Side-chain replacements in a minibinder against a Zoogloea hemerythrin-like protein

The starting design is an 89-residue minibinder that lays four strands, a loop and a helix against a helical face of its target, a hemerythrin-like domain-containing protein from Zoogloea. All structures and binding outcomes described here are computed, and none has been measured.

Target sequence: MPRHSATLPSAPAPGRPLRQSCLNMLTGYSRQRLLRLIDSLLTAERPPTRSTLSEMMSEFFEHAIVHFEAEDAWLSEIGYPDASHHSSEHRSLVETFSDVCFLIMESHESPWHAFLDRICIPLYRHLTEEDRKVISFLEARHIA

Starting binder sequence: MRIMIPLKPRNKKGNIGLYMRITDNEDGTADIRVLHILWDEEKGGVIVREKIIRNAKEEDLREILREIIKEYQPDLPEEKIEKILKYVL

The predicted pose of the binder on its target:
């Protein structure tokens, strides 16, 4: 089934990367994995061990940067007007992640709450709220 | 499996993060996955570059990791480098 480039008023032309990139972004494995990891962490009754936390944070980070890179390229490609602000949140999250990692390495106590408060919750808000704004932009232009 | 958490960014040549993951192989060597997280100033976006060092000998890991950390963050005090190495290794 073909897809059009930036607008979708009718039956699409085949193979248009913009439309497929939109679908991949919203339903992508990395984004969905992040949401599942955050849910698992928010429902946990006990802090994980330092070793387990390190593994979870590494998986979390790997999925986040895959998602961020794909989304940043896509937002630039489609001309999203707030792409710079959206991507600056990606940069801020990456930099904050390093700060939390130093807390883990330097602290005798688990920085579990710092990871939840400074990484998981802001990323969850980013994945749901900022991405929702992108969806609204696409719908207003009849691209979705 | 030994996992390294991202280091504080340096911003040299657009670097905003470094991530390393160590995976043990069955033969006693290890693979080191190094991700450089860059900021593209022209487009305003995150870029990821990957390098993999395969089959590193266990006795070499400490020095390999130290060299990577120093390349990324040359001003990091030796005490902090040693804390990172103790955490990872």

The binder's I16, Y19, L35, I37, V46 and V48 cover a largely nonpolar stretch of the target that includes F61, I65, F68 and V94, while its W39 rests against the target's S87 and R91. Binder I3, P6, I84 and Y87 extend the interface toward target S54, C101, I104 and M105. The salt bridges include binder K8 with target D99, and binder R21 and R33 with target E62. Each round alters the current lead, initially this design, and is compared with it.

Round 1 tests K8L, and predicted binding is stronger. The lysine in this binder loop formed a salt bridge with the target's D99, whereas the leucine lies against the target's F102. Elsewhere, binder V46 loses contact with target F68. Covering an aromatic ring plausibly returns more than a charge pair that competes with water. The variant becomes the current lead.

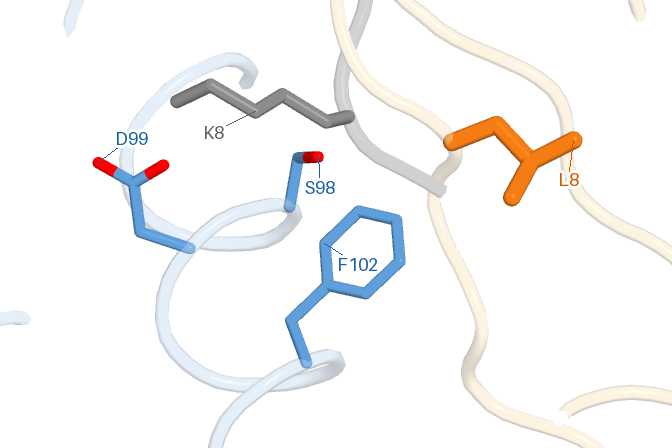
K8L is shown near target S98, D99 and F102, with the old side chain gray, the new one orange and target residues blue. Throughout, dashed lines are the polar contacts of just the one model drawn; only those that persist from model to model count as bonds in the text.

In round 2, I37L makes the design far less likely to bind, by the model. The isoleucine on the binder's third strand sits against target F61 and I65, and with leucine no reliable placement of the binder emerges. The two side chains are the same size, so shape is the likely issue: isoleucine branches next to the backbone, which suits a strand and may fit this surface more closely. I37 stays.

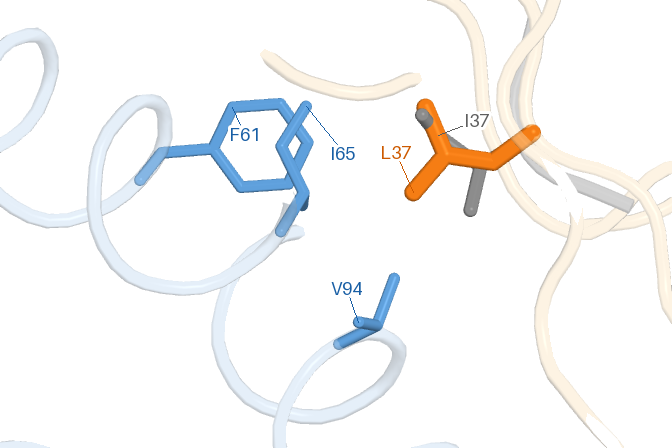
I37L is shown with target F61, I65 and V94.

Round 3 introduces P9Q, which is predicted to weaken binding. The binder's loop proline rests on target F102, but the glutamine only grazes target S98, and binder I5 also loses contact with target M57. A flexible polar side chain probably replaces neither the nonpolar surface of proline nor its restraint on the loop. The replacement is dropped.

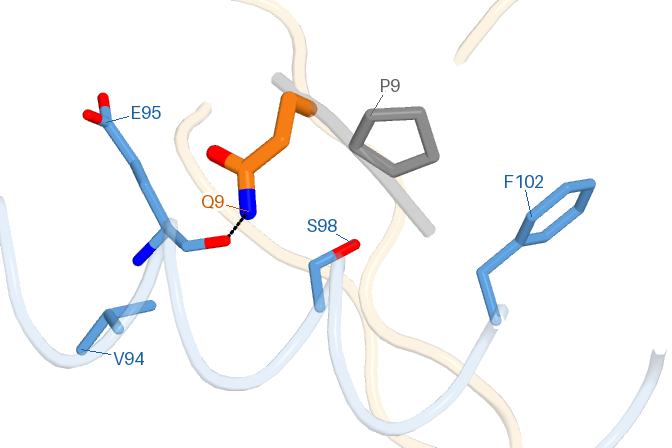
P9Q is shown with target V94, E95, S98 and F102.

With R21F in round 4, predicted binding is much weaker. The arginine on the binder's second strand pairs with target E62; the phenylalanine instead lies across target S58, F61 and E62. Other contacts shift too: binder I5 moves from target S54 and M57 to M105, I3 leaves target E55, and binder P6 and R10 pick up target F102 and E95, respectively. The new packing apparently cannot make up for removing a positive partner from the glutamate. R21 is retained.

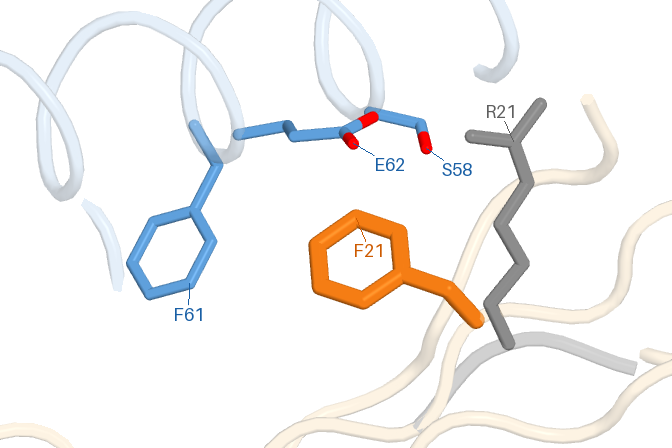
R21F is shown with target S58, F61 and E62.

Round 5 makes the replacement I16S, which is predicted to destabilize the complex greatly. The isoleucine on the binder's second strand lies against target R91 and V94, and the serine variant cannot be positioned with confidence. A small hydroxyl side chain presumably offers too little to the valine and the hydrocarbon portion of the arginine. The current lead is unchanged.

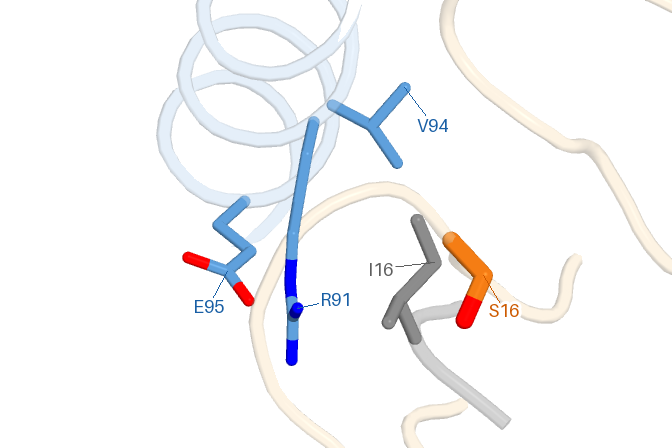
I16S is shown with target R91, V94 and E95, with the variant laid onto the earlier design's pose.

The round 6 variant, I5Q, is predicted to bind worse. From the binder's first strand, isoleucine spans target S54, M57, S58 and C101, while glutamine keeps only a faint contact with C101. The methionine and cysteine give this patch a nonpolar character that probably suits a hydrocarbon better than an amide. I5 is kept.

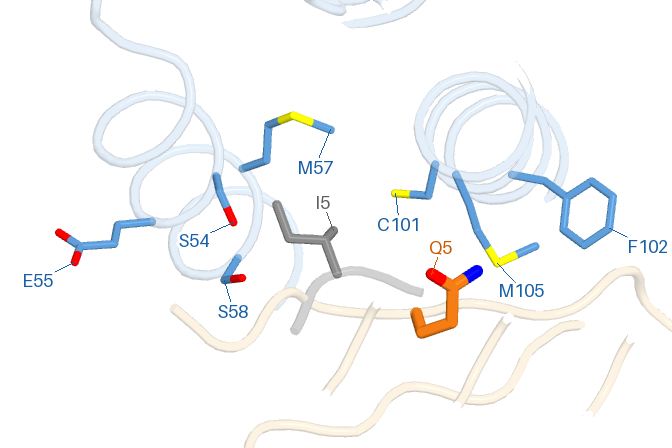
I5Q is shown with target S54, M57, S58, C101 and their neighbors.

Round 7 tries P9L, and the design is much less likely to bind, by the model. The binder's proline contacts target F102, but the leucine variant has no dependable binding arrangement. Since both a polar and a nonpolar substitute fare poorly, the position seems to need proline's compact ring or its control of the backbone, and hydrophobicity alone is insufficient. P9 remains.

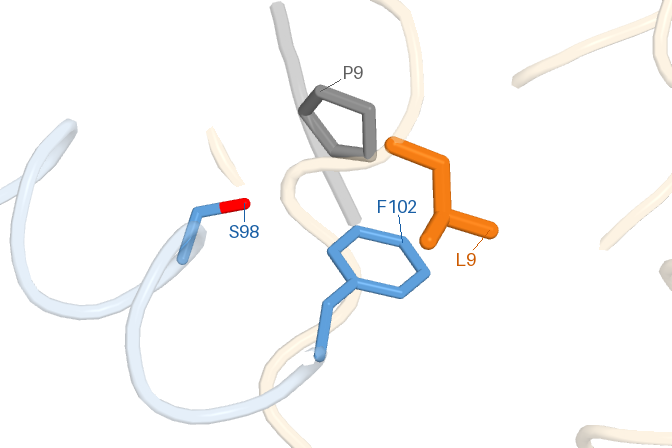
P9L is shown with target S98 and F102, with the variant laid onto the earlier design's pose.

Round 8 combines L8Y+R21F, and the pair is predicted to weaken binding. The binder's Y8 makes no lasting target contact where leucine met F102, and its F21 again trades the salt bridge with target E62 for packing across S58, F61 and E62. Binder Y19 gains target S98, while I3 and I5 lose their contacts with the target's S54, E55 and M57. The setback is smaller than with R21F alone, which these contacts do not explain. Neither replacement is carried forward.

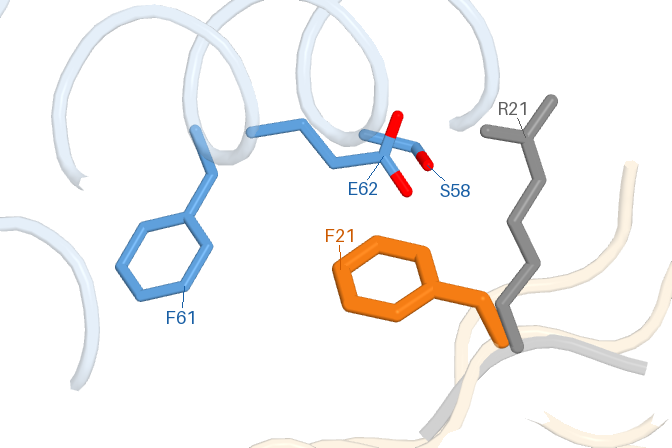
R21F, one of the replacements in round 8, is shown with target S58, F61 and E62.

In round 9, M4F+V46I is predicted to stabilize the complex. On the binder's first strand, M4 made a backbone hydrogen bond to target S58, whereas F4 settles against target F61, F97 and C101. On the fourth strand, I46 keeps the valine's contact with target H90 and its backbone hydrogen bond to D72, and also reaches target I65 and F68. Binder I3 and I5 give up their contacts with target S54, E55 and M57. Both larger side chains plausibly fill nonpolar space, though their contributions cannot be separated. Both enter the current lead, alongside K8L.

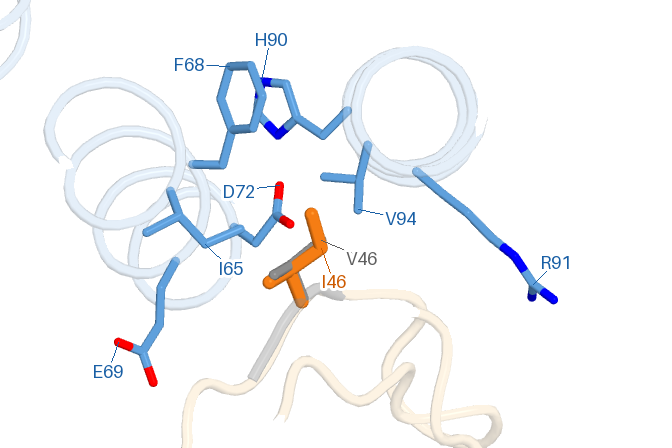
V46I is shown with target I65, F68, D72, H90 and their neighbors.

Round 10 pairs W39D+K43Q, and predicted binding is far weaker. Binder W39, on the third strand, covers target S87 and R91, while the loop residue K43 has no persistent target contact. The variant yields no trustworthy pose. Losing the broad tryptophan ring is the more likely cause, even though aspartate could in principle pair with R91, but neither replacement is tested alone. Both are discarded.

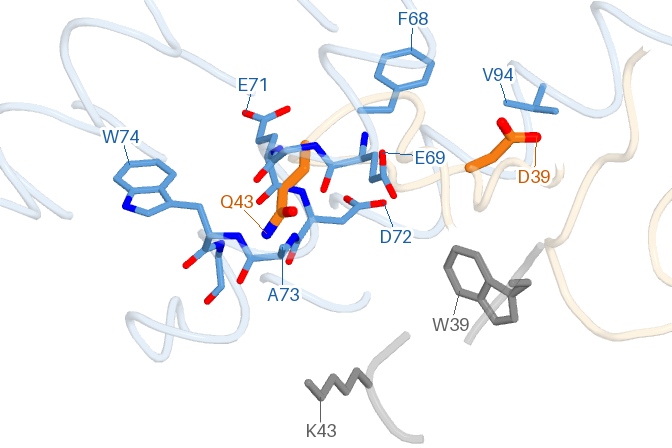
W39D+K43Q is shown with target residues including F68, E69, D72 and V94, with the variant laid onto the earlier design's pose.

Y87D, in round 11, leaves the design less likely to bind, by the model. The tyrosine on the binder's second helix lies against target I104 and M105, whereas the aspartate merely brushes target R50 and M105. A short, charged side chain is probably a poor cover for this nonpolar patch, even with an arginine nearby. Y87 stays.

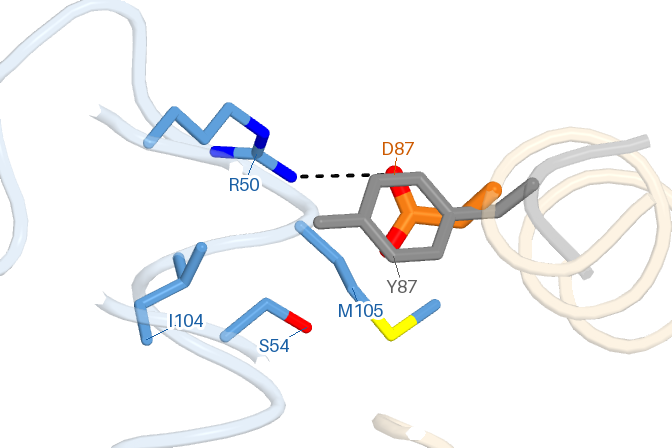
Y87D is shown with target R50, S54, I104 and M105.

The round 12 variant carries F4M+I16P and is predicted to bind worse. Returning binder position 4 to methionine exchanges the packing against target F61, F97 and C101 for a glancing contact with S54. The binder's P16 holds no regular contact where isoleucine met target R91 and V94, and proline also lacks the backbone NH that strands use for pairing. Either change could account for the result, and neither is adopted.

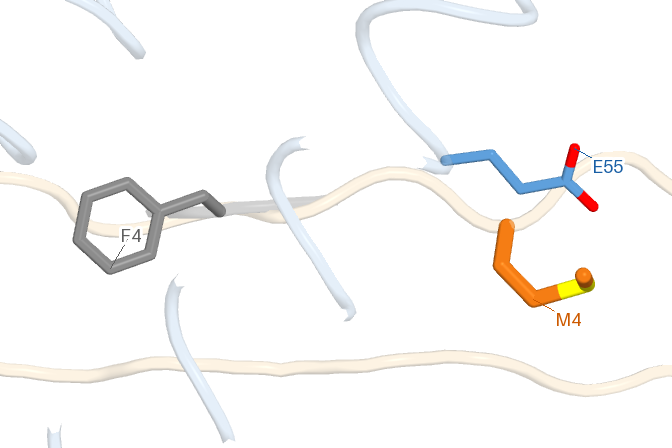
F4M is shown with target E55, with the old binder laid onto the new pose.

Round 13 tests L7M+Y87L, and predicted binding is weaker. Binder position 7 stays peripheral, with leucine skimming target F102 and methionine skimming C101 and F102. At binder position 87, leucine keeps target M105 but loses I104. Together with round 11, this suggests that the reach of the tyrosine ring is useful, although an effect of L7M cannot be excluded. The current lead stands.

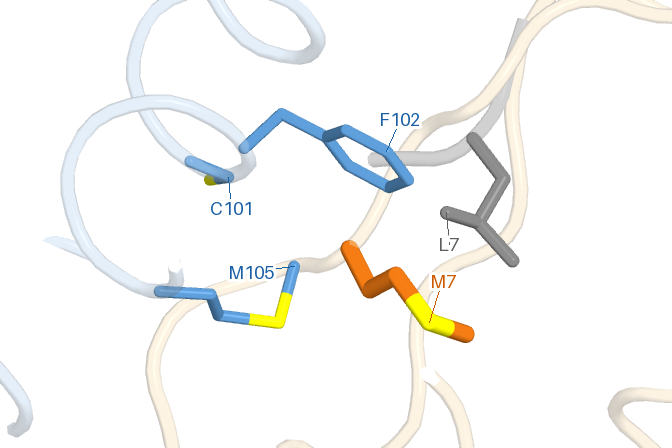
L7M is shown with target C101, F102 and M105, with the old binder laid onto the new pose.

With I47K+K83N in round 14, predicted binding is essentially unchanged. On the binder's fourth strand, either residue at position 47 makes only marginal contact with target E69, so the added charge gains no salt bridge. On its second helix, N83 gives up the lysine's light contacts with target M105 and E106. Both positions appear to contribute little in this design, and the pair is not taken forward.

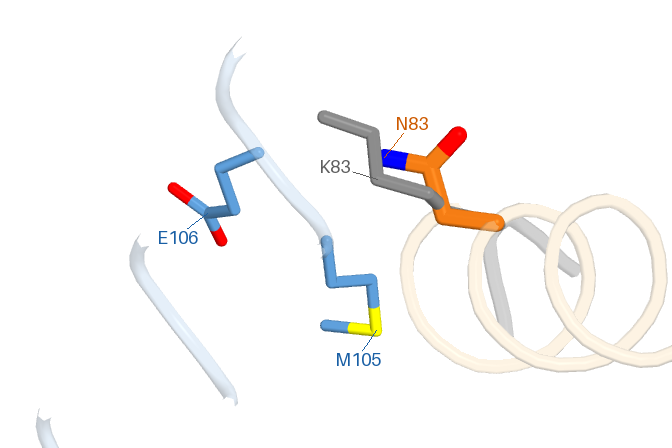
K83N is shown with target M105 and E106.

Round 15 introduces I16V+G45E, which is predicted to destabilize the complex severely. Binder I16 lies against target R91 and V94, and G45 sits just within reach of target D72 and S87; the variant has no reliably modelled position. Valine may be too short for the first site, while glutamate may crowd the second or repel D72. The effects cannot be separated, and both replacements are dropped.

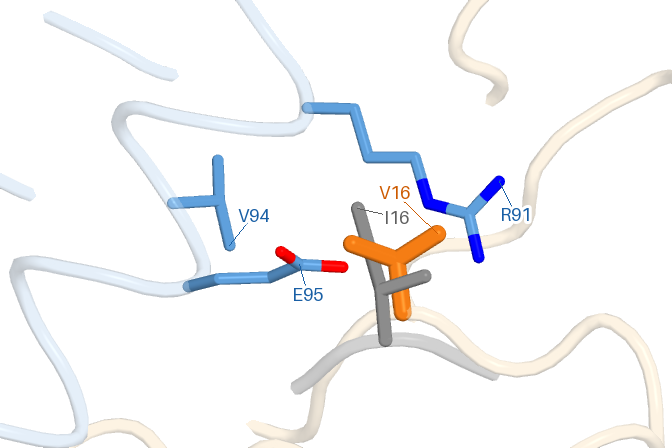
I16V is shown with target R91, V94 and E95.

In round 16, R2L is predicted to weaken binding. The arginine at the start of the binder's first strand makes a backbone hydrogen bond to target S54 and lies along E55. Leucine loses these and meets target M57 and S58 instead, an exchange that apparently does not repay the loss. R2 remains in the current lead.

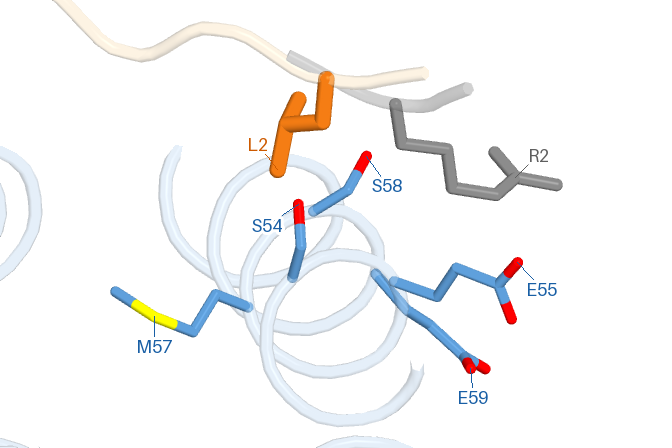
R2L is shown with target S54, E55, M57, S58 and E59.

Round 17 tries R2F, which is predicted to strengthen binding. Phenylalanine also gives up the arginine's hydrogen bond and its contact with target E55, but it spans target S54, M57, S58 and C101. Binder I3 gains target M105 and F4 gains V94 and S98, while binder P6 leaves target C101 and I16 leaves R91. The larger, flat ring probably fills this patch more fully than leucine does and helps seat the strand. The variant becomes the current lead.

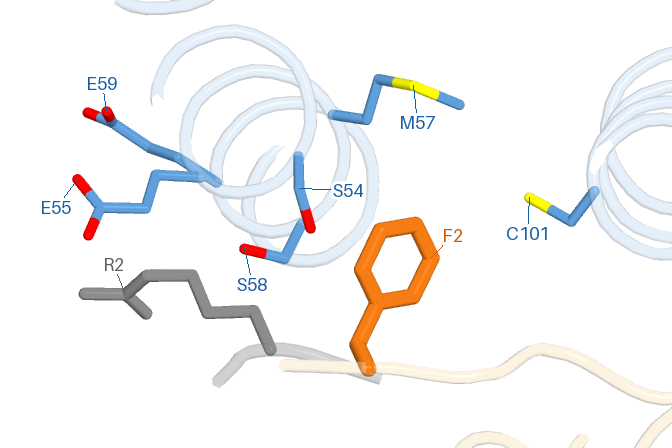
R2F is shown with target S54, E55, M57, S58, E59 and C101.

The best design overall carries R2F+M4F+K8L+V46I. It is predicted to bind far better than the starting design, and its interface is modelled with confidence.

Final binder sequence: MFIFIPLLPRNKKGNIGLYMRITDNEDGTADIRVLHILWDEEKGGIIVREKIIRNAKEEDLREILREIIKEYQPDLPEEKIEKILKYVL

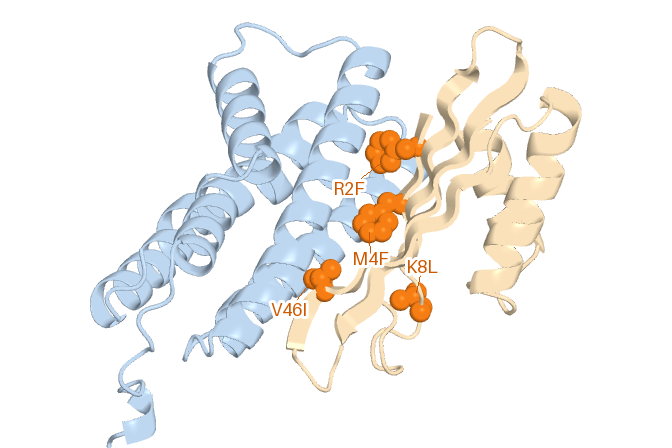
The whole final complex is shown with the target pale blue, the binder pale orange and the side chains that differ from the start as orange spheres.

For this target, the predictions favor closely fitted nonpolar side chains across the helical face. Phenylalanines at binder positions 2 and 4 cover the target's M57, F61, F97 and C101, and isoleucines at 16, 37 and 46 cover its F61, I65, F68 and V94. The binder's W39 against target S87 and R91, and its Y87 against target M105, supply broad rings at the flanks. In the loop, proline is favored at binder position 9 and leucine over lysine at 8, although neither is a main contact in the final model.

The polar anchors in that model are binder Y19 and R21 with target E62, binder R10 with target E95, S98 and D99, and backbone hydrogen bonds from the fourth strand to target E69, D72 and S87. The predictions argue against polar substitutes at binder positions 5, 16 and 87, against replacing P9, and against trading the R21 salt bridge for aromatic packing. They also caution against treating hydrophobic residues as interchangeable, since leucine serves for neither isoleucine at binder position 37 nor phenylalanine at position 2.